A tryptophan on a strand of the bacterial divalent-cation tolerance protein CutA offered a broad aromatic surface in a site otherwise rich in acidic side chains. A nanobody of 114 residues was modelled against that site and mutated, each mutant being built on and compared with the best design so far, called the reference. All the structures and binding effects here were predicted by computation, and none was measured.

The CutA target: MSACCTIYVTCSDHNEALEISRTLVREKLAACANIMDGMTSVFVWDGEVCEEKESVLLLKTLEAKREKAIARIIDLHSYEVPCVTVWPINGGNPAYLKWVEDSLSGK

The starting nanobody: QVQLVETGGGLVQPGGSLRLSCTASGFDIKYYIMTWYRQAPGKQRELVAVISASGSSTNYTDSVRGRFTISRDNTKNMVYLQMNSLKPEDTAVYYCNVFNRKSWGQGTQVTVSS

The predicted pose of the binder on its target:
Amino acid sequence: MSACCTIYVTCSDHNEALEISRTLVREKLAACANIMDGMTSVFVWDGEVCEEKESVLLLKTLEAKREKAIARIIDLHSYEVPCVTVWPINGGNPAYLKWVEDSLSGK
Amino acid sequence: QVQLVETGGGLVQPGGSLRLSCTASGFDIKYYIMTWYRQAPGKQRELVAVISASGSSTNYTDSVRGRFTISRDNTKNMVYLQMNSLKPEDTAVYYCNVFNRKSWGQGTQVTVSS
């Protein structure tokens, strides 16, 4: 079981995802971030299927930091109820996972 | 950049009407659920009306149902609130926003007084 996780966030646009990314990386709450544009969210509201354009933000961080990262993301987010979910990393390239740990470990 | 600007407020007598407009720039409202909120002096901001992206579904808080109508023109990037049979308790600053957002514009003042 790795000490790392991904935090999945949906954002109103690229600029929001970028500002959240910069803040979390700067504050050492995430090692890196990936931003993907062109995402369409599909959901039901008031009996109608709705579609909205959004950006996806993926943050790589440690399980030990996830609660602080979640709280910080919610604070920065433009949504009242943002999508912020944690996806455990069960394995992967050991050198990459160690880099994530080293980036965020130590004081 | 992304902006929502509310206009059309003013002073009106009870029983009168106003039409509020919300002009969006920097993004395309056709993809979003749009809302009107209001905030009376000393009160929390409250939802007034909501409209689906296509305009096919609307809903209202009970105190305005039957008097207010939310509408949109996606080709002009605009949202409207037609307010009829205005009452003094409708006095507030009115705000337009995208659904599920916590940042607010300047709003437009509506004052209903006898």

Numbering runs sequentially along each chain, without an antibody scheme. At the start, the nanobody's CDR1 and CDR2 loops met the target's strands around Trp45, Glu48 and Lys53, while CDR3 lay along the target's Ser78 to Val81 loop.

The first mutant combined Ile33 to Tyr in CDR1, Ser54 to Asp in CDR2 and Arg101 to Gly in CDR3, and it came out behind in the prediction. No reliable pose emerged. Ile33 had rested on the target's Phe43, Trp45 and Cys50, Ser54 had hydrogen-bonded to its Glu48, and Arg101 had lain against its Ser78 and Tyr79. An aspartate beside Glu48 might have been repelled, but the effects could not be separated.

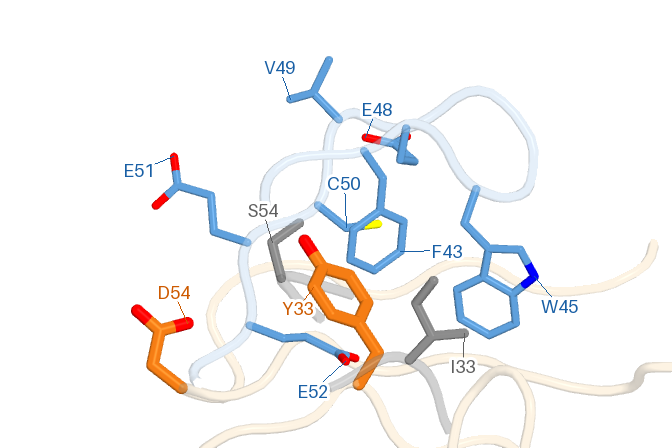
Ile33 to Tyr and Ser54 to Asp near target Phe43, Trp45, Glu48 and Cys50, with old side chains gray, new ones orange and target residues blue. Here and below, any dashes link polar atoms that lie close in one sampled model; the description keeps to bonds found in a majority of the models.

Arg101 to His, on its own, was expected to reduce affinity, and the complex could not be modelled with confidence. Histidine is shorter and mostly uncharged, so it may have lacked both the reach to cover target Ser78 and Tyr79 and the charge to suit an acidic site.

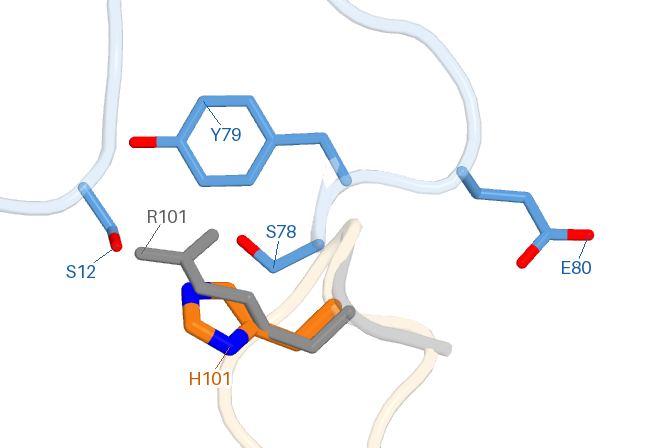
Arg101 to His beside target Ser78, Tyr79 and Glu80.

Asn100 to Leu in CDR3 was predicted to be deleterious. The asparagine had packed against target Tyr79, Glu80 and Val81 and hydrogen-bonded to the backbone of the last two. Leucine is similar in size but has no polar side-chain atoms, which plausibly explains why its placement was uncertain.

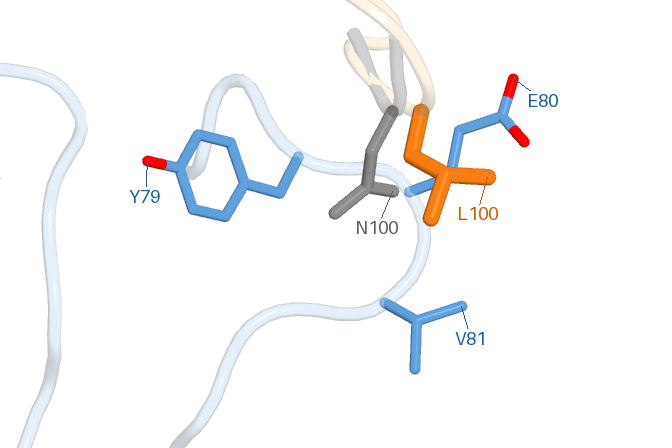
Asn100 to Leu beside target Tyr79, Glu80 and Val81.

With Tyr31 to Val in CDR1, plus Phe99 to Trp and Arg101 to Ile in CDR3, the modelled interaction got weaker and had no dependable geometry. Tyr31 had leaned on target Lys53, and Phe99 had only grazed Trp45. Losing the arginine again was a possible cause, though not an isolated one.

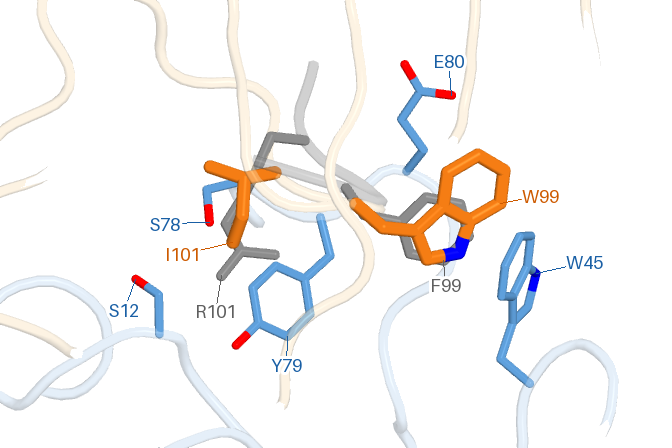
Arg101 to Ile and Phe99 to Trp near target Trp45, Ser78 and Tyr79.

The mutant carrying Tyr32 to Val in CDR1, Ser52 to Glu in CDR2 and Lys102 to Ser in CDR3 was inferior by the score, with no trustworthy pose. Tyr32 had contacted target Glu52 and the Lys53 backbone, and Ser52 had contacted Trp45 and Glu48. Lys102 had hydrogen-bonded to the backbone of target Ile74, Asp75 and His77, where a helix ends. Exposed carbonyls in such places suit a lysine, and serine was probably too short to substitute.

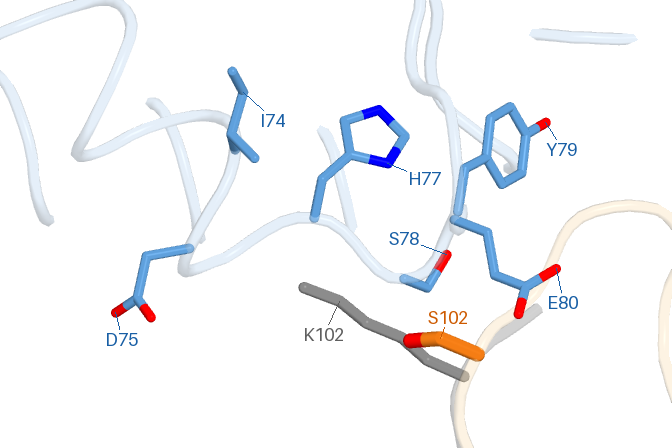
Lys102 to Ser near target Ile74, Asp75, His77 and Ser78.

Tyr32 to His, Ser52 to Tyr and Asn100 to Pro together were expected to reduce affinity. The model again failed to settle on an arrangement. Proline has neither a backbone NH nor a side-chain amide, so it was unlikely to reproduce the bonds from Asn100 to target Glu80 and Val81, although the other mutations may have contributed.

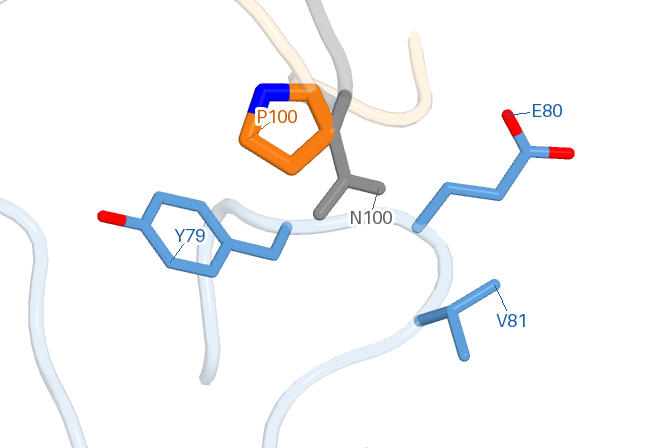
Asn100 to Pro beside target Tyr79, Glu80 and Val81.

Ser57 to Met in CDR2 was predicted to be neutral. A hydrogen bond to target Asp46 gave way to packing on Glu48, and the nanobody's Asn59 bonded to Asp46 instead, while Ser52 and Lys102 lost some packing. The gains and losses seemed to cancel, and the starting design remained the reference.

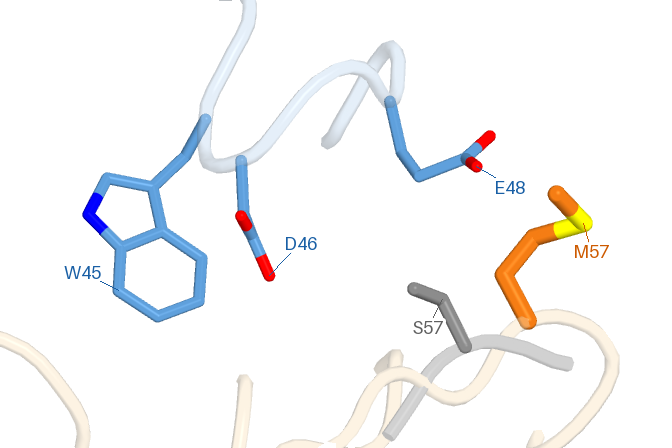
Ser57 to Met near target Trp45, Asp46 and Glu48.

The next mutant joined Tyr31 to Asp, Val50 to Tyr in CDR2 and Phe99 to Pro, and it came out ahead in the prediction, becoming the reference. Asp31 still lay against target Lys53, now with a complementary charge. Tyr50 extended the valine's contact with Trp45 to Asp46, and Pro99 sat against Trp45, which the phenylalanine had hardly reached. Elsewhere, Tyr32 gained a hydrogen bond to the target's Ser12 backbone, while Ser52 and Ser54 let go of Glu48. No single mutation could be credited.

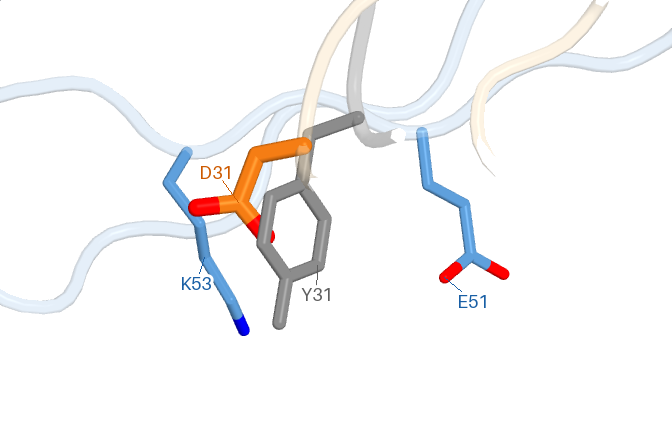
Tyr31 to Asp near target Glu51 and Lys53.

Asn100 to Trp made the modelled interaction much weaker and left no credible pose. As with leucine, the amide that had bonded to the backbone of target Glu80 and Val81 was gone, and the large ring may also have crowded that loop.

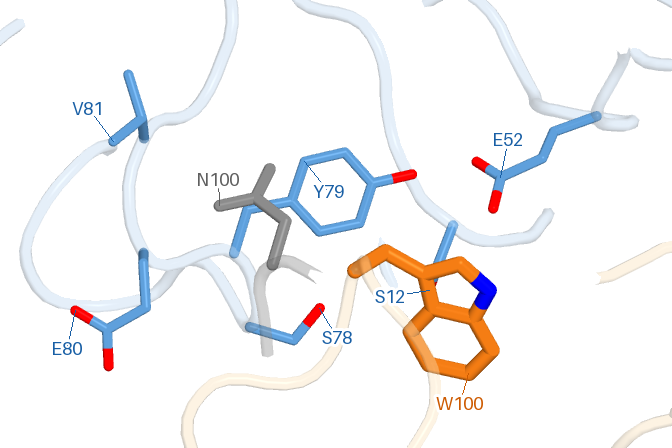
Asn100 to Trp, laid onto the earlier design's pose, near target Tyr79, Glu80 and Val81.

Ile33 to Thr was expected to enhance affinity and was carried forward. Isoleucine had packed on target Trp45 and Cys50. Threonine kept only Cys50 but hydrogen-bonded to the backbone of Glu51, including main chain to main chain, which suggests that a smaller, polar residue let CDR1 pair with the strand's edge. Asp31 formed a salt bridge with target Lys53, though the nanobody's Lys30 also drew near that positive charge. Tyr50 left target Trp45 and Asp46, and Lys102 lost its bond to Asp75.

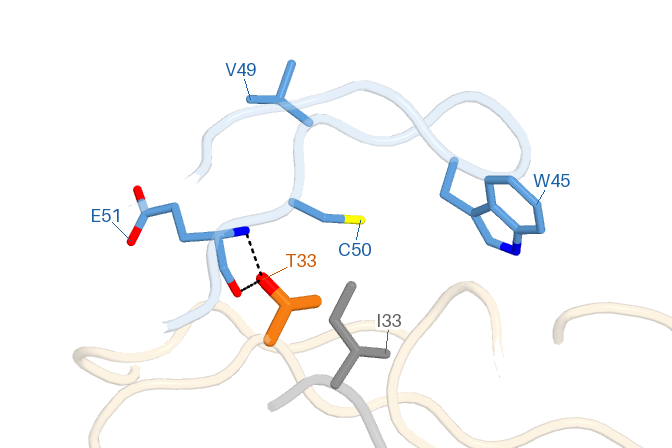
Ile33 to Thr near target Trp45, Cys50 and Glu51.

Tyr32 to Phe scored level with the reference and was not kept. The ring still packed on target Glu52 and Lys53, while the hydrogen bond to the Lys53 backbone disappeared. The hydroxyl apparently added little.

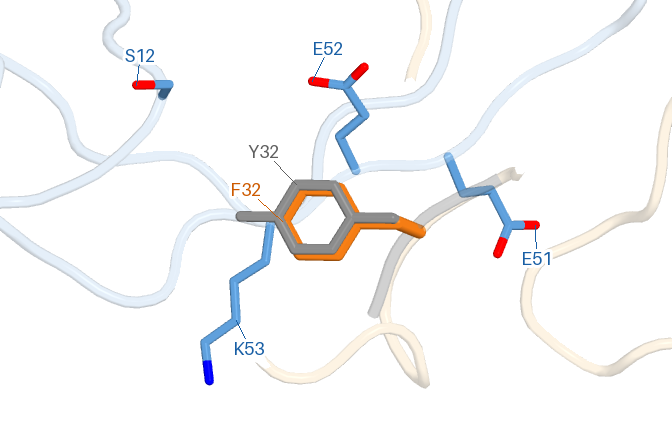
Tyr32 to Phe beside target Glu52 and Lys53.

Pro99 to Leu was predicted to be strongly deleterious, and the nanobody could not be placed reliably. By this stage the proline nestled against target Phe43, Trp45 and Cys50. Leucine is hydrophobic too, so the loss pointed to proline's compact shape or its constraint on the CDR3 backbone.

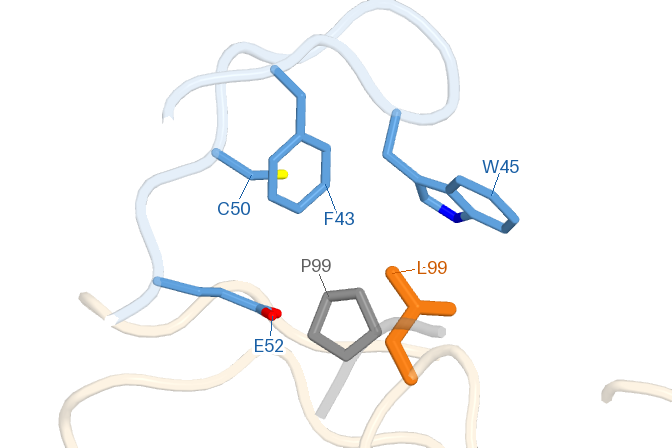
Pro99 to Leu beside target Phe43, Trp45 and Cys50.

Tyr50 to Val with Ser52 to Asn was superior by the score and became the reference. The tyrosine had been packing on target Glu48 and Val49 and bonding to the Val49 backbone, whereas the restored valine met only Glu48. Asn52 just brushed Glu51, where serine had held no steady contact. These contacts did not explain the gain.

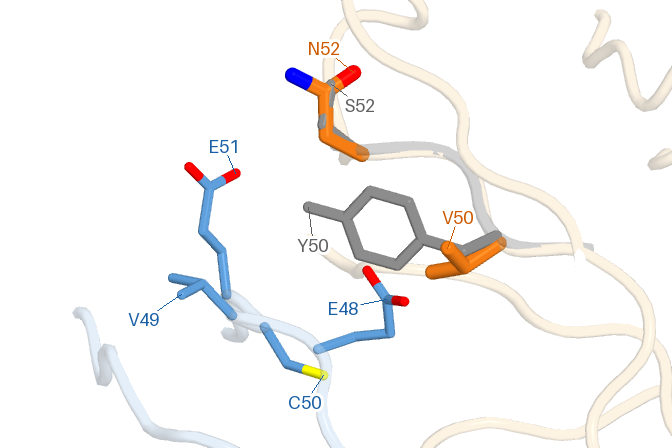
Tyr50 to Val and Ser52 to Asn along target Glu48, Val49, Cys50 and Glu51.

Pro99 to Ile came out far behind in the prediction. Yet isoleucine packed on the same target residues, Phe43, Trp45 and Cys50, and Asp31 even gained a main-chain hydrogen bond with Lys53. The contacts offered no reason for the drop, but taken with the leucine result it suggested that proline's rigid ring mattered more than hydrophobicity alone.

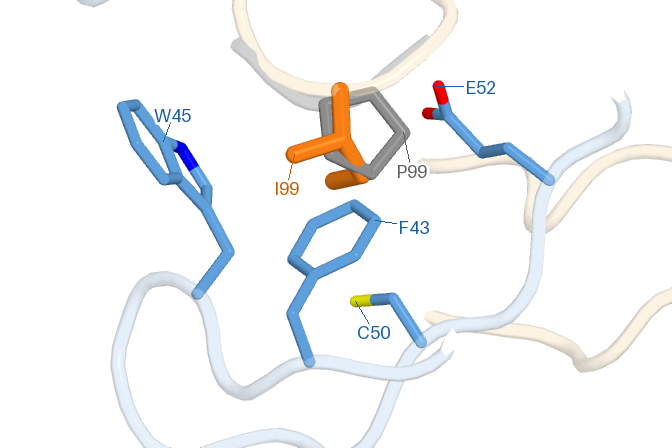
Pro99 to Ile beside target Phe43, Trp45 and Cys50.

Asn52 to Thr and Ala53 to Ser, both in CDR2, left the modelled interaction about the same and were not adopted. Thr52 lost the asparagine's faint contact with target Glu51, and Ser53 skimmed that residue as alanine had. Asp31 again bonded to the Lys53 backbone, without evident benefit.

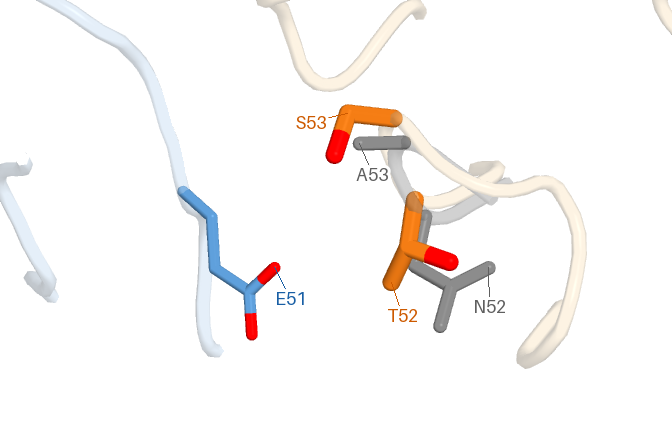
Ala53 to Ser and Asn52 to Thr near target Glu51.

Ala53 to Leu was predicted to be beneficial and gave a new reference. Leucine packed against target Glu51, probably because it was long enough to reach the nonpolar stem of that side chain. Around target Lys53, Asp31 traded its salt bridge for a main-chain hydrogen bond, Tyr32 lost its hydrogen bond, and the like charge of Lys30 was no longer close.

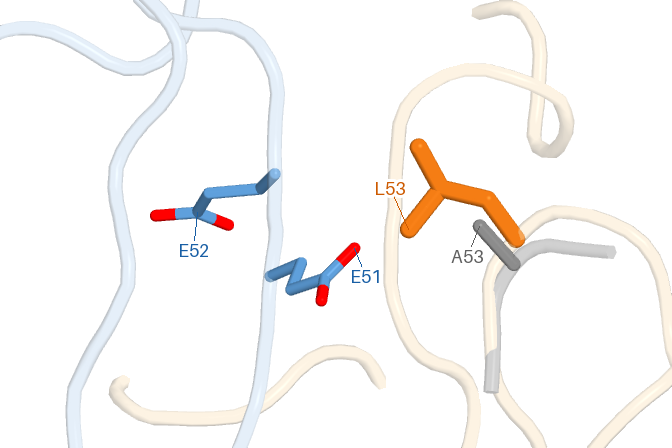
Ala53 to Leu near target Glu51 and Glu52.

Leu53 to Gly with Arg101 to Thr was expected to reduce affinity greatly. Glycine gave up the packing on target Glu51. Arg101 had by now formed a salt bridge with target Glu52 while lying on Tyr79, and threonine made only glancing contact with Ser78 and Glu80. Tyr32 regained its bond to the Lys53 backbone, but that did not compensate. Either mutation could have driven the loss.

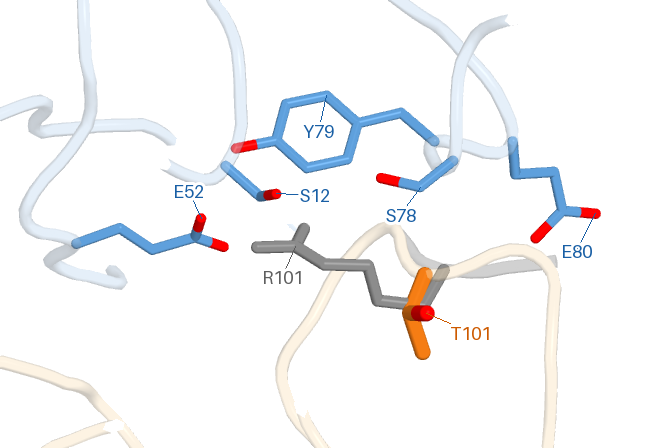
Arg101 to Thr near target Glu52, Ser78, Tyr79 and Glu80.

The best design was therefore the Ala53 to Leu mutant, which also carried Asp31, Thr33, Asn52 and Pro99. It was far superior to the start by the score, and its interface was predicted with moderate confidence.

Its sequence: QVQLVETGGGLVQPGGSLRLSCTASGFDIKDYTMTWYRQAPGKQRELVAVINLSGSSTNYTDSVRGRFTISRDNTKNMVYLQMNSLKPEDTAVYYCNVPNRKSWGQGTQVTVSS

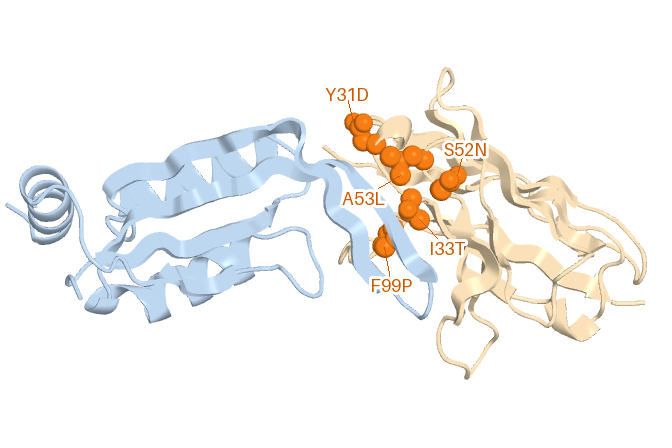
The final complex, with the target pale blue, the nanobody pale orange and side chains that differ from the start as orange spheres.

Overall, the predictions favored a binder that engaged this target's exposed backbone. In CDR3, that meant a small amide at position 100 for target Glu80 and Val81, and a lysine at 102 for Ile74 and His77, although the lysine was never tested alone. Between them, the long, positive Arg101 reached target Glu52 and Tyr79, and proline at 99 suited the hydrophobic patch of Phe43, Trp45 and Cys50.

Along the target's strand, the predictions favored a small polar threonine at binder position 33 for the Glu51 backbone and a leucine at 53 for packing on that residue. Either tyrosine or phenylalanine served at 32, and Asp31 bonded to the backbone of target Lys53. The nanobody's Tyr37, Leu47, Val50 and Asn59 completed the interface at target Asp46 and Glu48. The changes to avoid, by these predictions, were hydrophobic replacements for Asn100, aliphatic chains in place of Pro99 and the loss of Arg101.